The target is a PemK/MazF family toxin from a type II toxin-antitoxin system of Verrucomicrobiota. Its site spans several strands and neighbouring loops, where basic and polar side chains lie beside nonpolar patches.

Target sequence: MTSRGPRWPSRRLRFGTTPKMPSTTNYNRGDVVLVPFPFTDLTTSKQRPALVVSADNYNATRRDVVVVAITSQLPAVIAADEYEIGAPDLAACGLPKSSLVKLSKVVTLHQQLVVKRMGRMPAATLAQIPAQLREFFS

Starting design, a 92-residue minibinder: EVDYDNEITFMNVTGQDDDGNTLYVTFYFKDGKLISAFDWDTDEEFSKEVPKDPKKWLKKKGIKKIKVTNVDESLSPKKAKILKENFKKLFQ

In silico complex, binder last:
């Protein structure tokens, strides 16, 4: 590991830059993350927010994470497979405005492709997302 | 891409257009340097013109009266203050 890491003790931030070792950072269900979408043909991917929906034990033991897309484009009518993240939850999620979770836009990504954890959906709000996902796939 | 430290940080910002509508932008920084912006009204990322000349980009977008609403909570208060100061310098 290079000495460029954050801070232990003061750089506890002491995590430093590490080579290709397994990450000690795990993503949890409910994390709002910035991810590159791999869809862009021959151009660089566009980064966008997404919600981690894969279970914590999956995230801890596998290389991948399963996310659903988040968009700022709110429709006139919110469908059963959509969930609006409203004003009370925005700061916790790291989002600047009301946004829509699109439960049908499911993507599996290698965890190393996650760019940044922006925040985390509050537990009370998150609790209904697994039920909506089950209903969508029923 | 190799996952070393996660040194990318962000700053959520509001602004106004000529009609007084609130516009929403997230600015992303790596090592304190501006690398891109995400326009939340169009779902578009700008990684080329924004770091080159962010003031020109804001003018082109018609975004006025920018105000920081929140900064990446993973930053210490000291680093958040520095990031805000660096952000302010971009528009001087």
């Amino acid at each position: 590991m290079t000495s460029r890491g954050p801070r232990w003790p003061s750089r506890r931030l002491r995590f430093g830059t590490t080579p290709k070792m397994p990450s000690t950072t795990n993503y949890n269900r409910g994390d709002v993350v910035l991810v590159p979408f791999p869809f862009t043909d021959l151009t660089t991917s566009k980064q966008r927010p997404a919600l981690v929906v894969s279970a914590d034990n999956y995230n801890a033991t596998r290389r991948d994470v399963v996310v659903v897309a988040i968009t700022s484009q709110l429709p006139a009518v919110i469908a059963a497979d959509e969930y609006e993240i409203g004003a009370p939850d925005l700061a916790a999620c790291g989002l600047p405005k009301s946004s829509l979770v699109k439960l049908s836009k499911v993507v599996t990504l290698h965890q190393q492709l996650v760019v940044k954890r922006m925040g985390r959906m509050p537990a009370a709000t998150l609790a209904q997302i697994p039920a909506q996902l089950r209903e969508f796939f029923s | 891409e190799v996952d070393y430290d996660n040194e990318i940080t962000f700053m959520n910002v509001t602004g106004q257009d000529d009609d007084g509508n609130t516009l929403y932008v997230t600015f992303y920084f790596k090592d304190g340097k501006l690398i891109s912006a995400f326009d939340w009204d169009t779902d578009e990322e700008f990684s080329k013109e924004v770091p080159k000349d962010p003031k020109k980009w804001l003018k082109k977008k018609g975004i006025k009266k920018i105000k920081v609403t929140n900064v990446d909570e993973s930053l210490s208060p000291k680093k958040a203050k520095i990031l805000k100061e660096n952000f302010k310098k971009l528009f001087q």

All structures and binding effects described here were predicted by computation rather than measured in a laboratory. Replacements always refer to the binder, and each variant was compared with the baseline, the best design up to that point.

## Variant 1: F10L

F10L was predicted to be harmful. Phe10, on the binder's first strand, had rested against the target's Gly94, Lys116 and Met118. With leucine, the binder could not be placed reliably, suggesting that this surface needed a broad, flat ring.

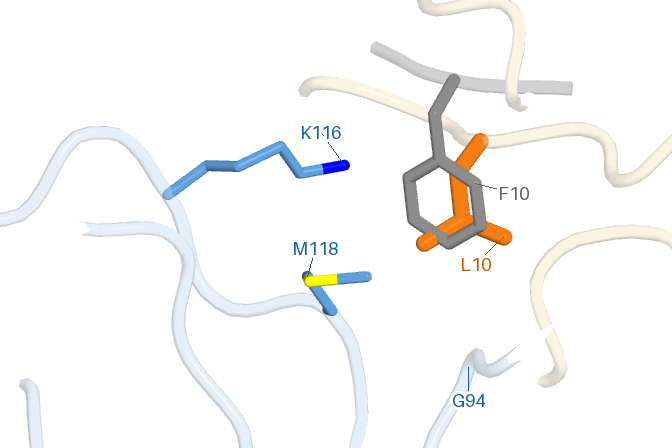
F10L near target Gly94, Lys116 and Met118, with the old side chain gray, the new one orange and target residues blue. Here and below, any dashes link polar atoms that lie close in one sampled model; some don't hold up in repeat predictions, and the text doesn't count them.

## Variant 2: E45W

With E45W, the modelled interaction got stronger. Glu45, on the fourth strand, had touched only the target's Gln47. Tryptophan kept that contact and reached target Leu34 and Ser45 as the binder shifted, probably covering nonpolar surface that glutamate could not. This became the baseline.

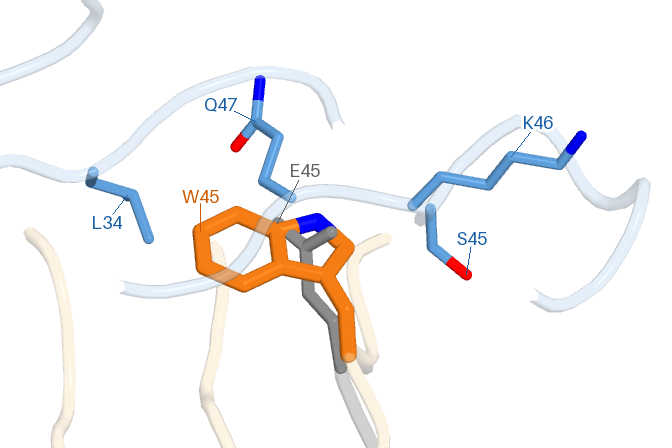
E45W beside target Leu34, Ser45 and Gln47.

## Variant 3: V2Y and D43Y

The V2Y and D43Y variant was expected to be a far weaker binder, and its position was uncertain. Val2 had sat in a loop without lasting target contact. Asp43, on the fourth strand, had formed a salt bridge with the target's Arg48 and a hydrogen bond to its Thr71. Bulky, uncharged tyrosine probably fitted that polar site poorly, though neither replacement was tested alone.

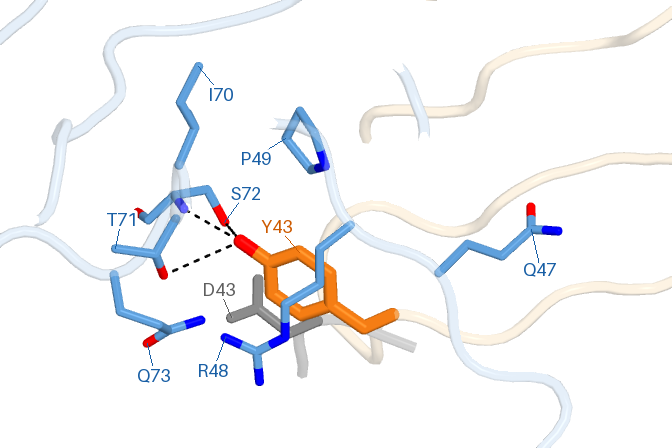
D43Y among target Arg48, Thr71 and Ser72.

## Variant 4: N6R and D43Y

Pairing N6R with D43Y also made the modelled interaction far weaker, leaving no dependable arrangement. Loop residue Asn6 had made no regular contact. The recurrence cast suspicion on the loss of Asp43's charge, without clearing the arginine.

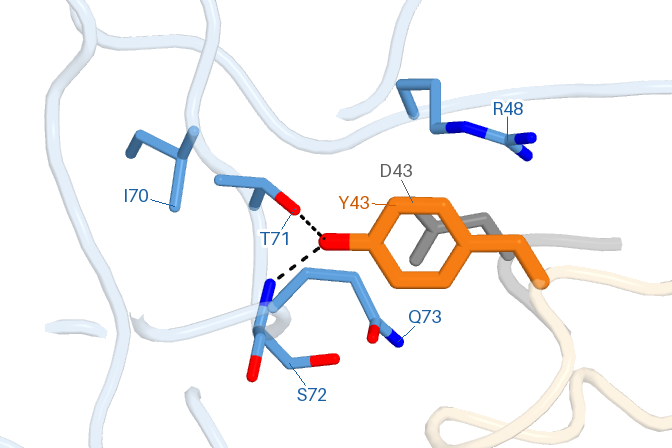
D43Y near target Arg48, Thr71 and Gln73.

## Variant 5: F10L and D72P

F10L with D72P was predicted to bind far more weakly, with no clear placement. Besides removing the Phe10 ring, it took away the salt bridge from the binder's loop residue Asp72 to target Lys116. Since F10L had been unfavorable alone, proline's share was unknown.

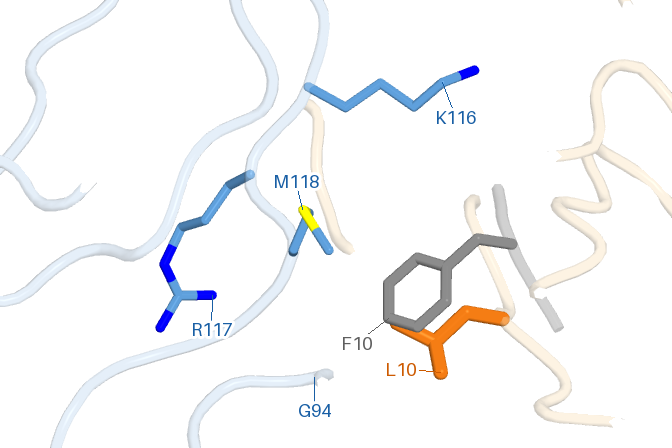
F10L beside target Gly94, Lys116 and Met118.

## Variant 6: K30F

K30F was predicted to be very harmful, and the model could not settle on a complex. Lys30, on the second strand, had not consistently touched the target, so the contacts offered no explanation.

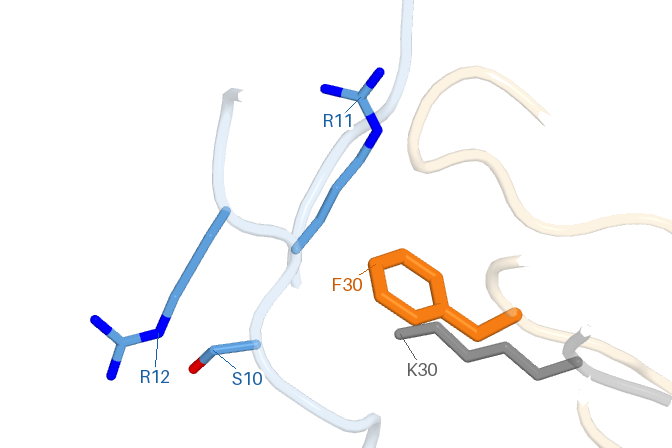
K30F near target Ser10, Arg11 and Arg12.

## Variant 7: F10L

On the baseline containing Trp45, F10L alone gave a far weaker modelled interaction. Docking was again unreliable, so the tryptophan apparently could not compensate for losing Phe10's fit against target Gly94, Lys116 and Met118.

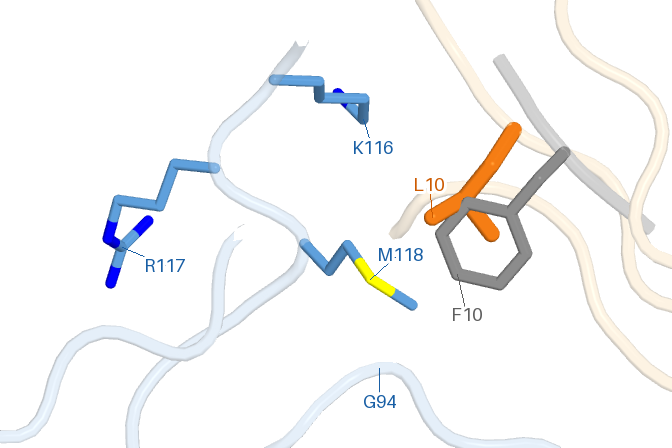
F10L facing target Gly94, Lys116, Arg117 and Met118.

## Variant 8: E73P

The E73P variant was predicted to bind far more tightly. Loop residue Glu73 had lacked a steady partner, whereas proline lay against the target's Met118. The binder's Asn70 also gained contact with target Ala91 and a hydrogen bond to the Leu95 backbone, although binder Trp40 lost touch with target Lys97. Proline restricts backbone motion, so it may have steadied the loop while supplying nonpolar surface. It was carried forward.

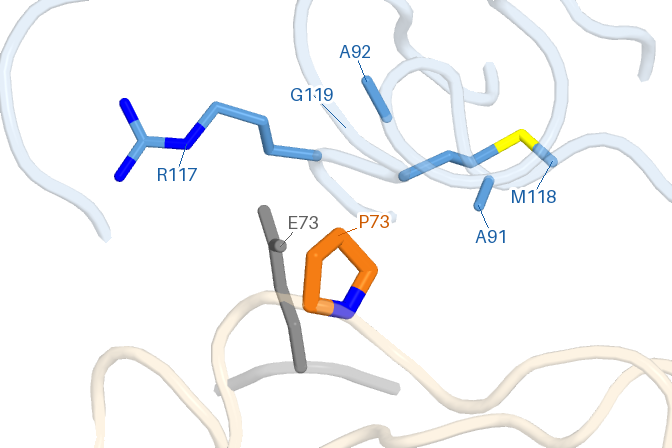
E73P near target Ala91, Ala92 and Met118.

## Variant 9: K30F and D43E

Together, K30F and D43E were predicted to be helpful. In this baseline, Asp43 had only its salt bridge to target Arg48. The longer glutamate kept it and added hydrogen bonds to target Thr71, Ser72 and the Lys46 backbone. The binder shifted, Phe30 met target Pro9 where lysine had touched nothing, and binder Ile8, Tyr28 and Ile35 reached target Trp8.

Glutamate's reach was a plausible cause, but it was not isolated, and K30F's earlier result came from a different baseline. Both replacements were kept.

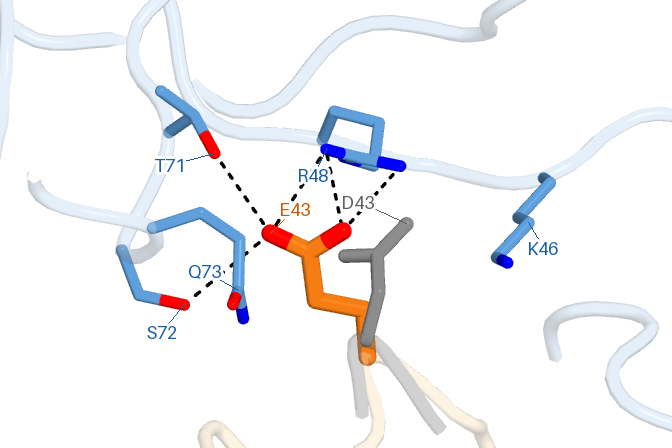
D43E among target Lys46, Arg48, Thr71 and Ser72.

## Variant 10: L23K

With L23K, the design was expected to be a far weaker binder. Neither side chain at this second-strand position engaged the target, yet the binder's Glu43 lost its backbone hydrogen bond to target Lys46. Replacing a nonpolar residue with a charged one may have disturbed the binder's own packing.

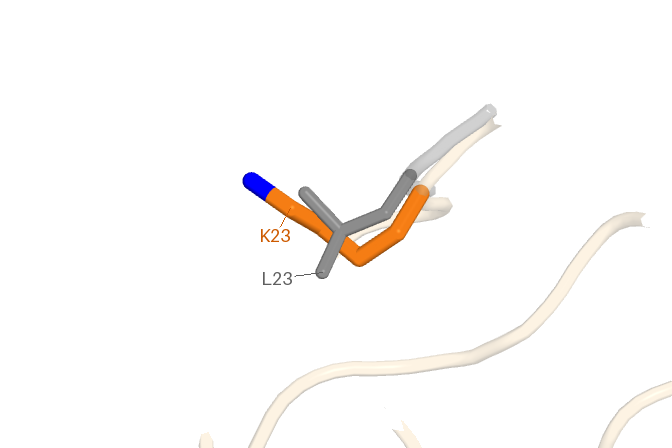
L23K, with no target residue close enough to be drawn.

## Variant 11: E43S

Predicted binding became far weaker with E43S, and no trustworthy complex emerged. Short, neutral serine could not replace the salt bridge to target Arg48 and was unlikely to span Thr71 and Ser72. This single replacement supported the need for an acidic side chain here.

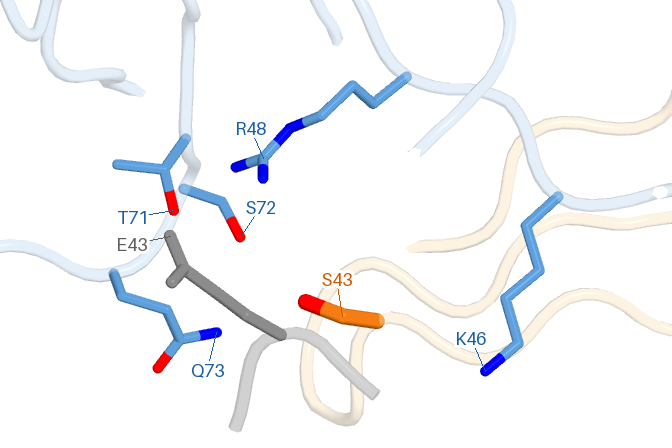
E43S beside target Arg48, Thr71 and Ser72.

## Variant 12: I35L and F38T

Combining I35L and F38T on the third strand was predicted to be very harmful. Ile35 had leaned on target Trp8, and Phe38 had grazed target Gln47. Neither new residue held a contact. As the binder moved, its Ile8 and Tyr28 also left Trp8 and its Phe30 left target Pro9, though Tyr28 reached target Met118. Either replacement could have altered how the sheet met the target.

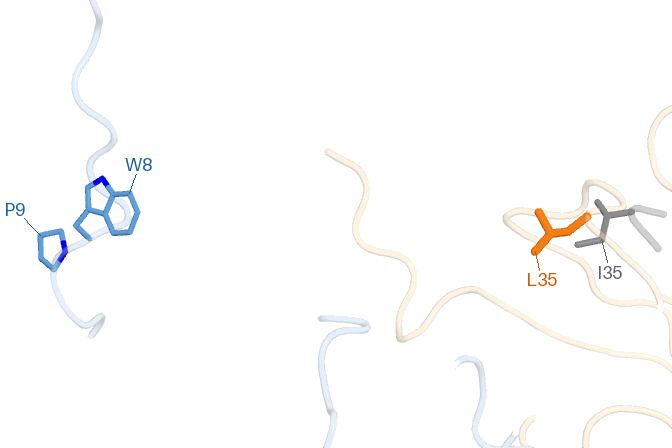
I35L near target Trp8 and Pro9.

## Variant 13: M11V, Y28F and T69I

The modelled interaction got stronger with M11V, Y28F and T69I. Position 11 stayed out of contact. On the second strand, Phe28 retained tyrosine's contact with target Leu34 but exchanged Trp8 for Met118, which the binder's Trp40 no longer touched. On the fifth strand, Ile69 met target Pro96, which threonine had not engaged. Removing hydroxyl groups probably suited these nonpolar partners, but no single replacement could be credited. All three entered the baseline.

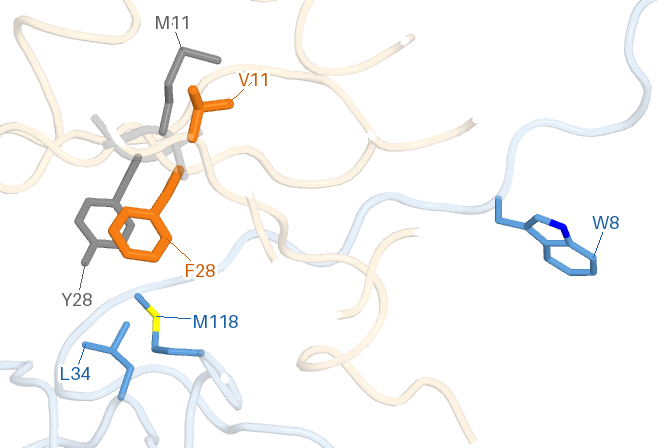
Y28F and M11V, with target Trp8, Leu34 and Met118.

## Variant 14: N12S

N12S was predicted to be harmless, with no clear gain. On the first strand, serine kept asparagine's contact with target Pro96 but lost its hydrogen bond to the Gly94 backbone. Other changes may have balanced out: the binder's Ser74 gained a hydrogen bond to target Lys116, for example, while its Phe28 left target Met118. The baseline retained Asn12.

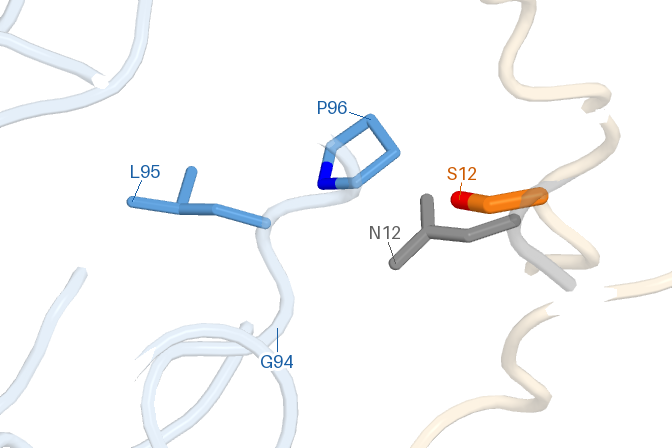
N12S beside target Gly94, Leu95 and Pro96.

## Variant 15: W45E

The reversal W45E was predicted to bind far more weakly. Glutamate still touched and hydrogen-bonded to target Gln47, but lost tryptophan's contact with Leu34. The binder shifted, and its Glu43 lost the backbone bond to target Lys46. The large ring thus seemed to help position the whole strand.

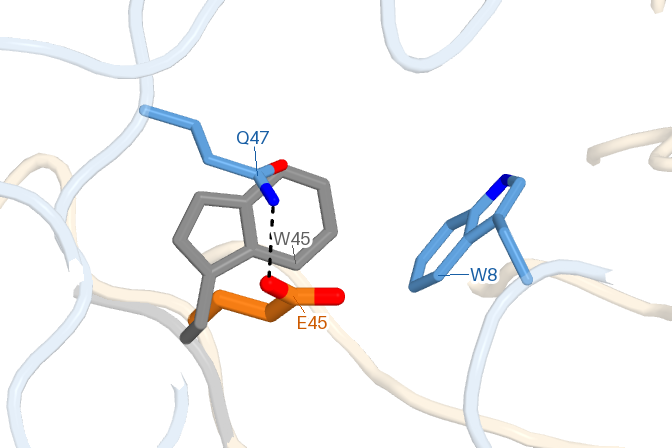
W45E near target Trp8 and Gln47, with the old binder laid onto the new pose.

## Variant 16: F28L, W40Q and S47W

A far weaker binder was expected from F28L, W40Q and S47W, and its orientation was unresolved. Phe28 had covered target Leu34 and Met118, while the binder's Ser47 had no stable contact. Loop residue Trp40 had nestled among target Pro49, Ser72, Leu95, Pro96 and Lys97. Smaller, polar glutamine probably filled that space poorly, although the three effects could not be separated.

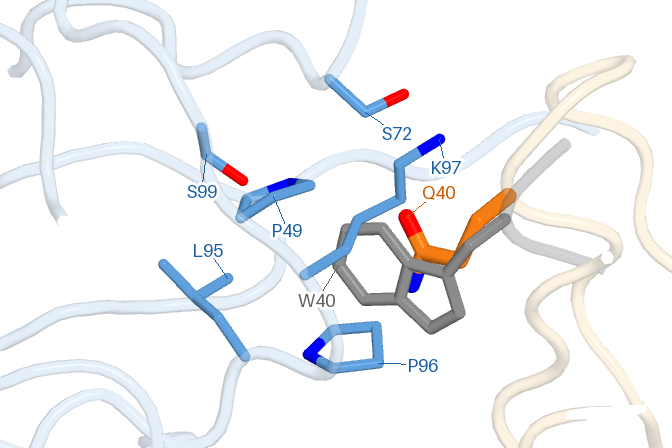
W40Q among target Pro49, Ser72, Leu95, Pro96 and Lys97.

## What the predictions favor

Variant 13 was the best overall and was predicted to bind far more tightly than the start, with a confidently modelled interface. It carried M11V, Y28F, K30F, D43E, E45W, T69I and E73P.

Final design: EVDYDNEITFVNVTGQDDDGNTLYVTFFFFDGKLISAFDWDTEEWFSKEVPKDPKKWLKKKGIKKIKVINVDPSLSPKKAKILKENFKKLFQ

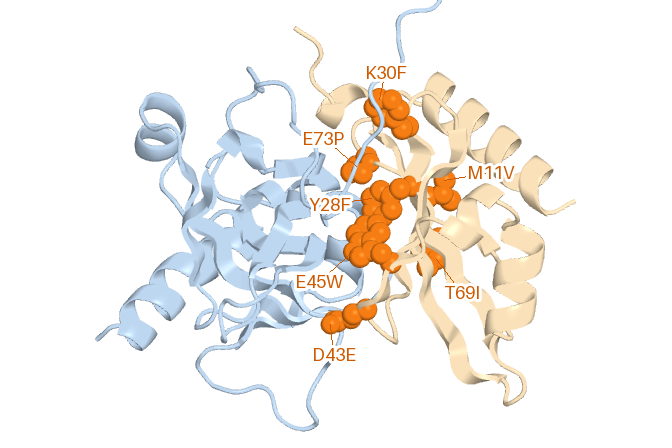
The final complex, with the target pale blue, the binder pale orange and side chains that differ from the start as orange spheres.

The predictions favored aromatic rings on the target's nonpolar patches: binder Phe10 against Gly94, Lys116 and Met118, Trp45 against Leu34 and Gln47, and, on less direct evidence, Phe28 against Leu34 and Met118 and Trp40 between Pro49 and Pro96. They also favored proline at binder position 73, beside target Met118, and an acid at position 43, facing target Arg48, Thr71 and Ser72. The binder's Ile69 and Asp72 supplied further contacts with target Pro96 and Lys116 respectively, while position 12 tolerated serine.

The changes to avoid, by these predictions, were shrinking the rings at binder positions 10 and 45, removing the charge at 43, combining I35L with F38T, and putting lysine at 23, even though that position lay outside the interface.